# A minibinder against a Spirulina DCC family oxidoreductase

The surface this binder covers is mostly helical and largely nonpolar, with methionines, aliphatic residues and aromatic rings bordered by glutamines, arginine and a short loop. It belongs to a thiol-disulfide oxidoreductase DCC family protein from Spirulina. The 80-residue minibinder meets it through helices 1 and 4.

Target sequence: MANPRYHVIYDGNCNLCVTFTQLLEQFDRGHLFDYTPMQDEATLAQWGIACQSGALGMILLDAQNPNHKWQGSAAAEEIARLLPLGDLFVQMYRNIPGMKPMGDRIYDQVRDNRYAWFGERESTYYSERRST

Starting binder: MSPKQFLILIGLKILIKIAANIDPELGEEIAEILAENDDDLEEAIEKMLERSQDDRYKGIRKILEIFLEEVREEEEEENN

The two are predicted to dock like this:
């Protein structure tokens, strides 16, 4: 539990993003991931991640290979791939015509409209499973 | 059920949870529509759009419209 395989970086001020983070926390139950809001600039600085862009998508970091990271829809796909049976699910998603283009469209629309559509939080959500 | 429809069904179930965070009553209504129309995703999504007309649900509607486009594309291919 104290040594996760991956770090998930999310927008802790975004209602939708927090909802997805909380669903992932419940599903993974601390097996693979810890969770850090992009608003935690000190922790991000330790990982060499700049926190200047409020338009940053989700970021996934490999805790054992810190040069390896995924951003945006690629981060969401890799998170899904790492979950139980996720590799099979993501193979289907990538290989069935129309699915990945549809998913990328949804991701882009949500990224660009997340505060306007789903609201902004008054305070940042800090996961109980965050990196320390 | 085709593999594409299965993936879209999973996406709709995720969307139900997002909707419930905005308005629990909307989340319940969309879930009921999906359960009642699980063999016809086009009809399910059309009914969900009818129920989600309030401006509060704009993001939900946009995502539903994207799903609907993909479902309609598959149905056209099956009918050819």
């Amino acid at each position: 539990m104290a040594n996760p395989r991956y770090h998930v970086i999310y927008d802790g001020n975004c209602n939708l993003c927090v909802t997805f983070t909380q669903l992932l926390e419940q599903f993974d139950r601390g097996h693979l991931f810890d969770y850090t809001p992009m608003q935690d600039e000190a922790t991000l600085a330790q990982w060499g991640i700049a926190c200047q862009s409020g338009a940053l998508g989700m970021i996934l970091l490999d805790a054992q290979n810190p040069n390896h990271k995924w951003q945006g829809s690629a981060a969401a796909e890799e998170i899904a791939r790492l979950l139980p049976l996720g590799d099979l699910f993501v193979q289907m998603y990538r290989n069935i015509p129309g699915m990945k283009p549809m998913g990328d469209r949804i991701y882009d629309q949500v990224r660009d409209n997340r505060y306007a559509w789903f609201g902004e939080r008054e305070s940042t959500y800090y996961s109980e499973r965050r990196s320390t | 059920m085709s593999p594409k429809q299965f993936l879209i069904l999973i996406g709709l179930k995720i969307l139900i949870k997002i909707a419930a965070n905005i308005d629990p009553e909307l989340g319940e209504e969309i879930a009921e529509i999906l359960a009642e129309n699980d063999d016809d995703l086009e009809e399910a999504i059309e009914k969900m759009l009818e129920r989600s007309q309030d401006d509060r649900y704009k993001g939900i509607r946009k995502i539903l419209e994207i799903f609907l486009e993909e479902v309609r594309e598959e149905e056209e291919e099956e009918n050819n």

All structures here, and the effects of all sequence changes, are computed rather than measured. Each mutant is made from, and compared with, the best design so far, called the reference. Substitutions are always in the binder.

## The contact faces of helices 1 and 4

Predicted binding for Lys62Asn/Glu69Arg shows a large loss relative to the reference, the starting design. On helix 4, Lys62 lies against the target's Trp117, whereas Asn62 hydrogen-bonds to Gln109. Arg69 replaces a salt bridge to the target's Arg105 with a nearby like charge. Repulsion is a plausible cause, though the substitutions are not separated.

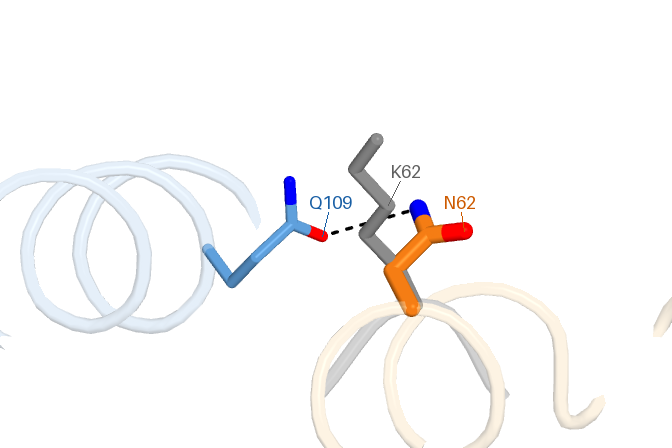
Lys62Asn near target Gln109, with the old binder laid onto the new pose, the old side chain gray, the new one orange and target residues blue. Throughout, dashed lines are the polar contacts of just the one model drawn; the text goes by what most predictions agree on, which may be fewer bonds.

The model estimates that Ile10Thr/Glu70Gly leaves binding about the same. Thr10 keeps the isoleucine's contact with the target's Phe89. Glu70 rests on the target's Gly98, Met99 and Met102, while glycine only grazes Met102, so that packing appears dispensable in this pairing.

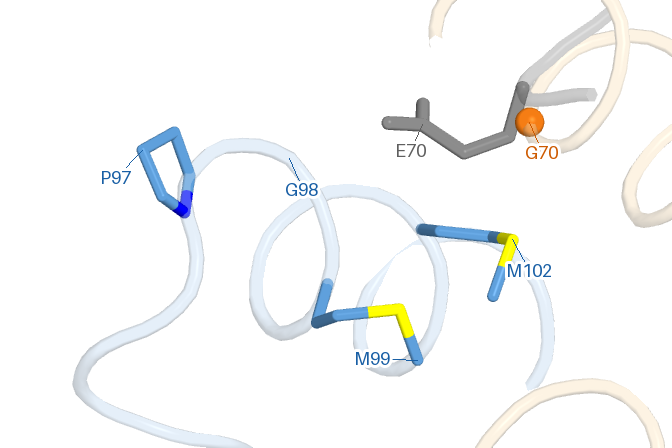
Glu70Gly beside target Pro97, Gly98, Met99 and Met102.

Leu7Lys/Asn21Arg sharply decreases predicted affinity. In the reference, Leu7 sits among the target's Phe89, Met92, Tyr93 and Met99, and Asn21 hydrogen-bonds to Thr19. The mutant cannot be placed reliably, so its contacts are unknown. Burying a lysine charge in that nonpolar patch would probably be costly.

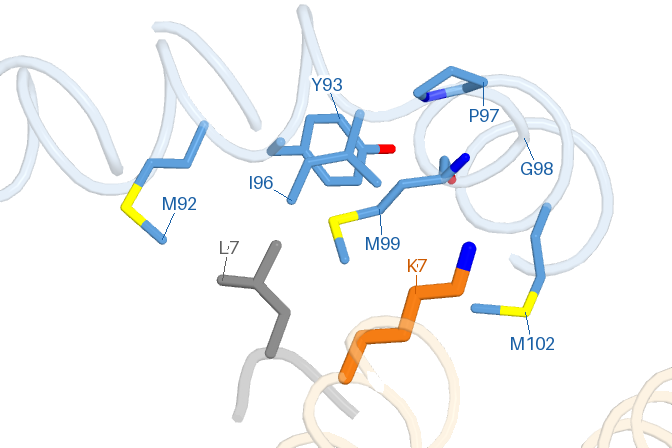
Leu7Lys with target Met92, Tyr93, Ile96 and Met99 among the residues drawn.

Computed affinity after Lys4Arg/Phe6Trp stands far below that of the reference. Arg4 keeps the lysine's packing on the target's Ile96 and Met99 but loses its hydrogen bond to the Pro97 backbone. Phe6 brushes the target's Met92, and Trp6 finds no stable contact. These small differences do not explain so large a drop.

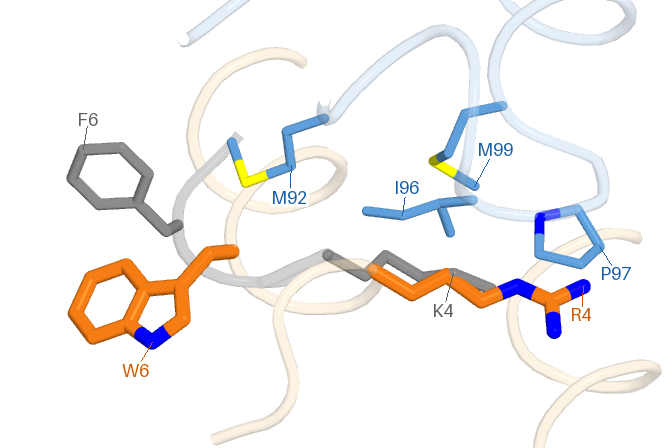
Lys4Arg/Phe6Trp near target Met92, Ile96, Pro97 and Met99.

The Leu7Met/Lys17Arg mutant is expected to bind about as tightly as the reference. Met7 fills the same target patch as leucine, and Arg17 lies on the target's Leu23 as lysine does. Both preserve the side chain's character, which likely accounts for the tolerance.

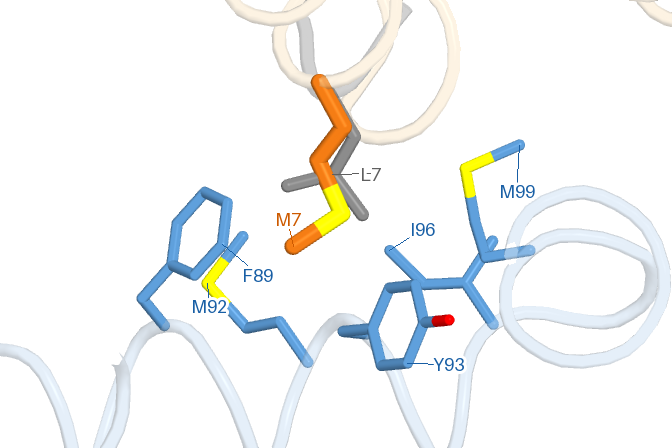
Leu7Met among target Phe89, Met92, Tyr93, Ile96 and Met99.

## Helix 4 along the target's Met102 to Phe118

For Gly59Met/Phe67Tyr, the predicted result is a large loss of binding. Gly59 just reaches the target's Trp117 and Phe118, and Phe67 rests on Met102 and Ile106. No dependable pose emerges for the mutant. Either added bulk at 59 or a hydroxyl in the nonpolar contact at 67 could be responsible.

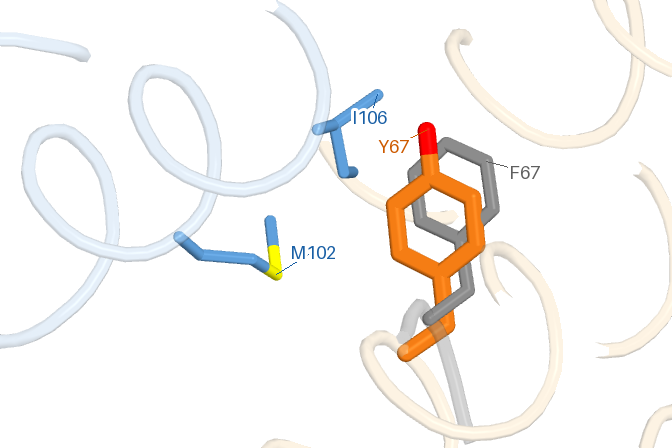
Phe67Tyr beside target Met102 and Ile106.

The model estimates that Gly59Ala alone greatly diminishes binding. Alanine presses on the target's Trp117, where glycine makes only glancing contact. With methionine also faring badly, the inference is that helix 4 needs a close approach here that even a methyl group disturbs.

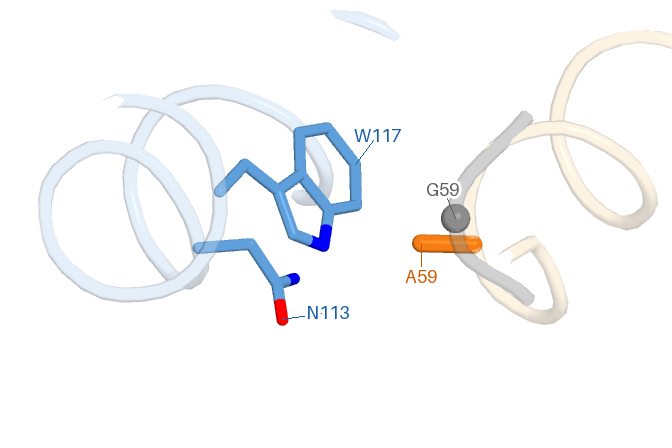
Gly59Ala near target Asn113 and Trp117, with the old binder laid onto the new pose.

Ile63Met/Phe67Lys decreases predicted affinity. Residue 63 moves from the target's Ile106 to Phe118, and Lys67 keeps none of the ring's packing on Met102 and Ile106. The binder shifts, with its Lys4 leaving the target's Ile96 and Met99. Ile106 probably needs nonpolar cover, though neither substitution is tested alone.

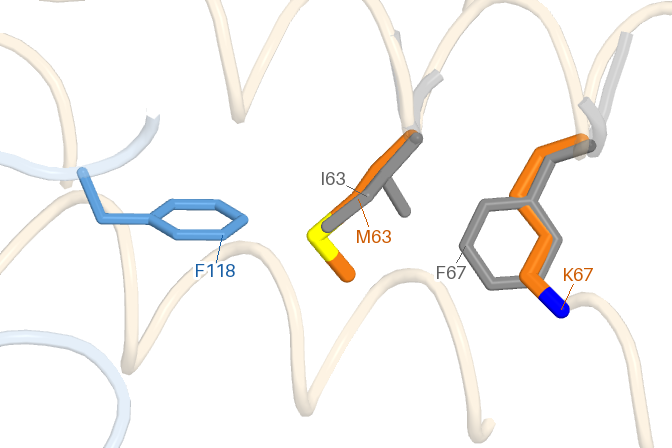
Ile63Met/Phe67Lys with target Phe118, the old binder laid onto the new pose.

## Along helix 1 and the rim of helix 4

Modelled affinity after Ile10Thr/Ile22Leu stands above that of the reference, and this mutant becomes the new reference. Thr10 still touches the target's Phe89, and Leu22, like isoleucine, meets Phe118. The binder's Asn21 adds packing on Thr19, while Lys4 loses its hydrogen bond to Pro97. Leucine's greater helix propensity may help, but the contacts give no clear cause and neither substitution is isolated.

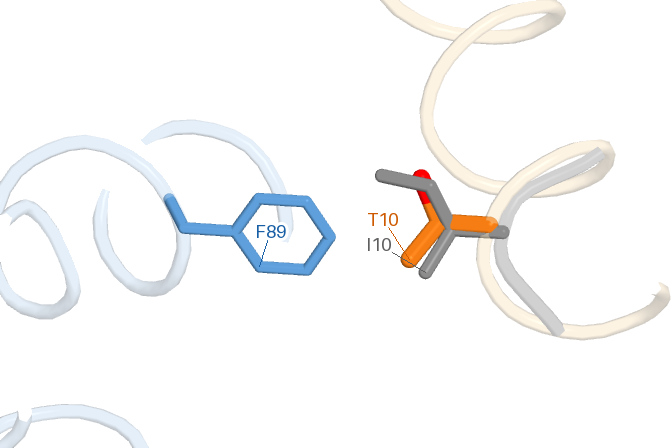
Ile10Thr beside target Phe89.

The Glu69Gln mutant is predicted to bind about as tightly as the reference. The salt bridge to the target's Arg105 disappears, and glutamine makes no lasting contact. The bridge therefore seems optional, suggesting that Lys62Asn/Glu69Arg suffers from repulsion or from the change at 62.

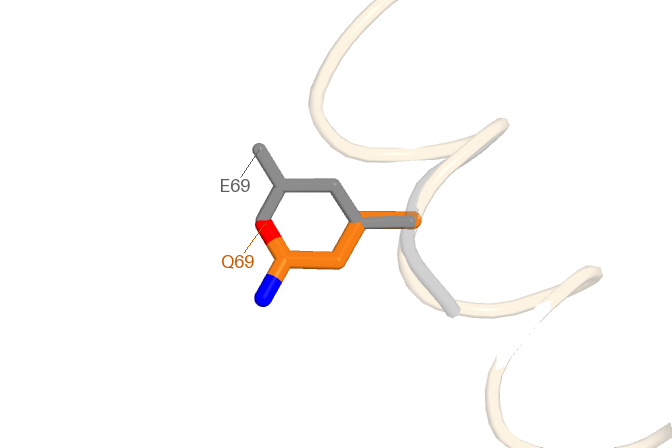
Glu69Gln, with the old binder laid onto the new pose and no target residue near enough to draw.

Predicted binding for Pro3Ile/Lys4Met is on a par with the reference. Ile3 settles against the target's Met92 and Ile96, which proline only skims, and Met4 keeps the lysine's contacts with Ile96 and Met99. Extra nonpolar surface at this end of helix 1 brings no evident benefit.

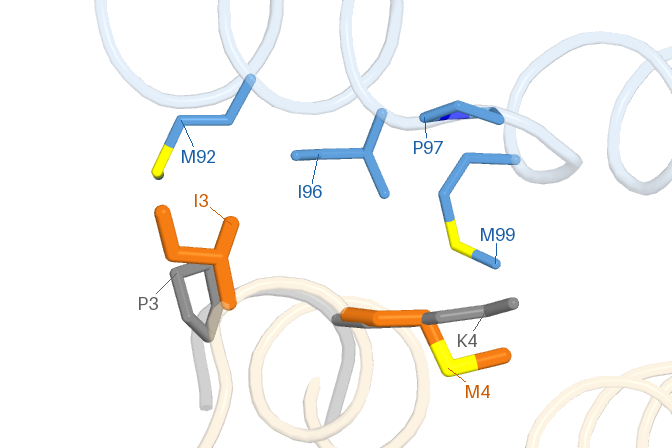
Pro3Ile/Lys4Met beside target Met92, Ile96, Pro97 and Met99.

The model estimates that Lys4Phe/Glu70Leu diminishes binding. Residue 4 leaves the target's Ile96 and Met99 for Met102. Residue 70 keeps Met102 but trades Gly98 and Met99 for Ile106. The binder's Leu7 also loses the target's Phe89 and Met92, so the new side chains may be drawing helix 1 out of its seat.

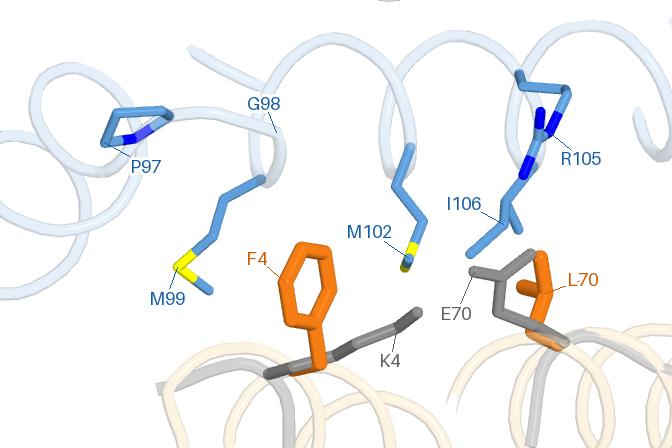
Lys4Phe/Glu70Leu with target Pro97, Gly98, Met99, Met102, Arg105 and Ile106.

Asn21Arg increases predicted affinity and is carried into the new reference. Asparagine packs on and hydrogen-bonds to the target's Thr19. Arginine lays its longer chain across Thr19 and Leu23 and hydrogen-bonds to Gln26, which seems to suit a nonpolar surface with a polar edge. This points to Leu7Lys as the liability in the earlier pair, although the background differs.

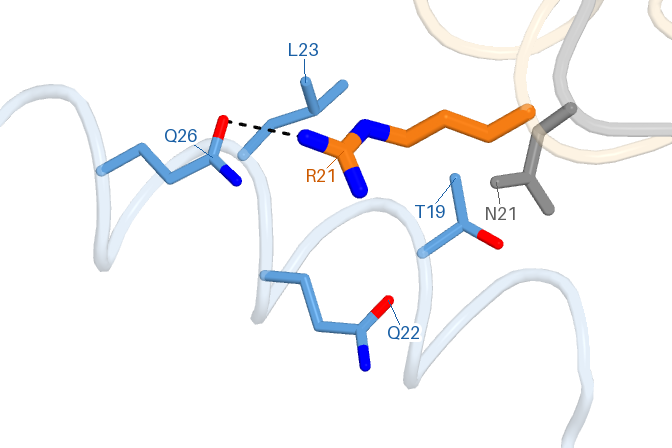
Asn21Arg beside target Thr19, Gln22, Leu23 and Gln26.

## The start of helix 1 and the binder's scaffold

Computed affinity after Lys4Phe stands level with that of the reference. Here the ring stays on the target's Ile96 and Met99, as lysine does. The loss with Lys4Phe/Glu70Leu thus more likely reflects Leu70 or the combination.

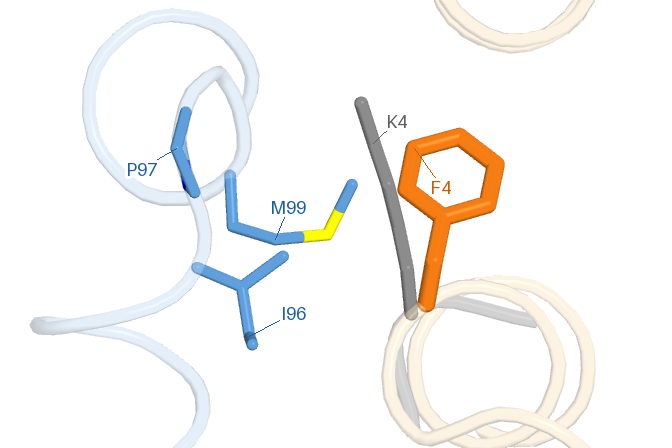
Lys4Phe beside target Ile96, Pro97 and Met99.

The Leu7Val/Leu9Lys mutant is expected to bind about as tightly as the reference. The shorter Val7 retains the target's Phe89 and Met99 but gives up Met92 and Ile96. Residue 9 has no persistent target contact as either leucine or lysine. Position 7 apparently accepts a smaller side chain if it stays nonpolar.

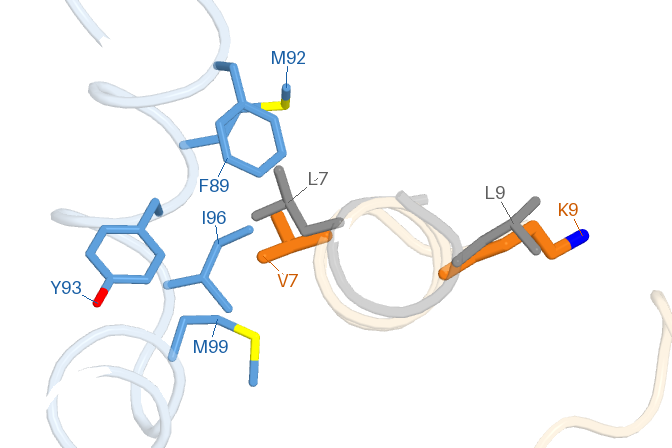
Leu7Val/Leu9Lys with target Phe89, Met92, Tyr93, Ile96 and Met99.

For Lys4His/Leu7Ile, predicted binding is again comparable to the reference. His4 preserves the contacts with the target's Ile96 and Met99. Ile7 keeps Phe89, Met92 and Met99 and exchanges Ile96 for Tyr93, consistent with a patch that accommodates several nonpolar shapes.

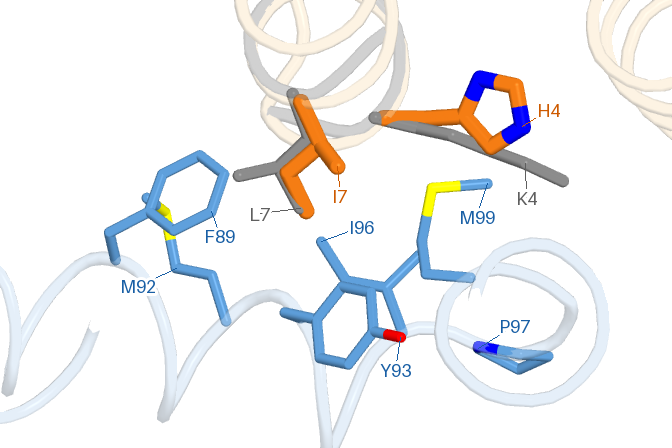
Lys4His/Leu7Ile with target Phe89, Met92, Tyr93, Ile96, Pro97 and Met99.

The model estimates that Ile45Val leaves binding essentially unchanged. Neither side chain at this helix 3 position makes regular contact with the target. The binder's Leu22 picks up the target's Leu16 and Thr19, with no apparent benefit.

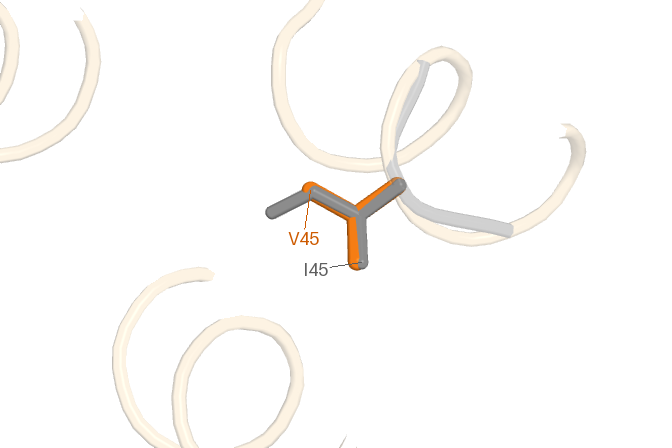
Ile45Val, with no target residue near enough to draw.

## What the target asks of a binder

The best design carries Ile10Thr/Asn21Arg/Ile22Leu. Its interface is modelled with confidence, and its predicted binding is far better than that of the starting design.

Final binder: MSPKQFLILTGLKILIKIAARLDPELGEEIAEILAENDDDLEEAIEKMLERSQDDRYKGIRKILEIFLEEVREEEEEENN

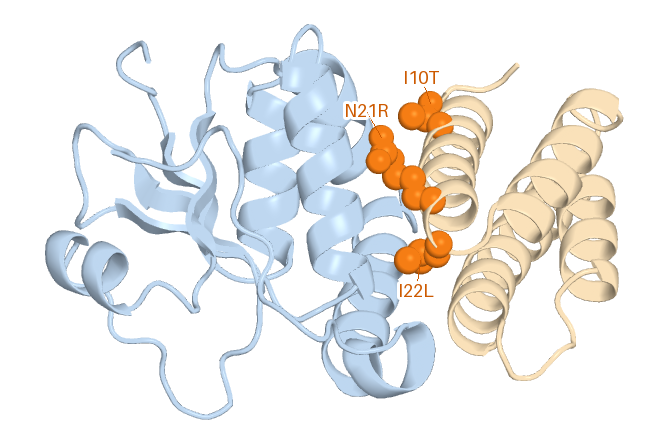
The whole final complex, with the target pale blue, the binder pale orange and the side chains that differ from the start as orange spheres.

On helix 1, the predictions favor a nonpolar residue at 7 against the target's Phe89, Met92 and Met99, with leucine, methionine, isoleucine and valine all accepted. They favor arginine at 21, reaching over the target's Thr19 and Leu23 to Gln26, and the pairing of Thr10 on Phe89 with Leu22 on Phe118. Position 4 covers the target's Ile96 and Met99 with lysine, methionine, phenylalanine or histidine.

On helix 4, they favor glycine at 59 beside the target's Trp117, and retaining Ile63 and Phe67 over Ile106 and Met102. Position 69, near the target's Arg105, can be acidic or neutral.

The clearest thing to avoid is a side chain at 59. On evidence from paired substitutions only, the predictions also disfavor lysine at 7 or 67, arginine at 69, leucine at 70 and the Lys4Arg/Phe6Trp combination.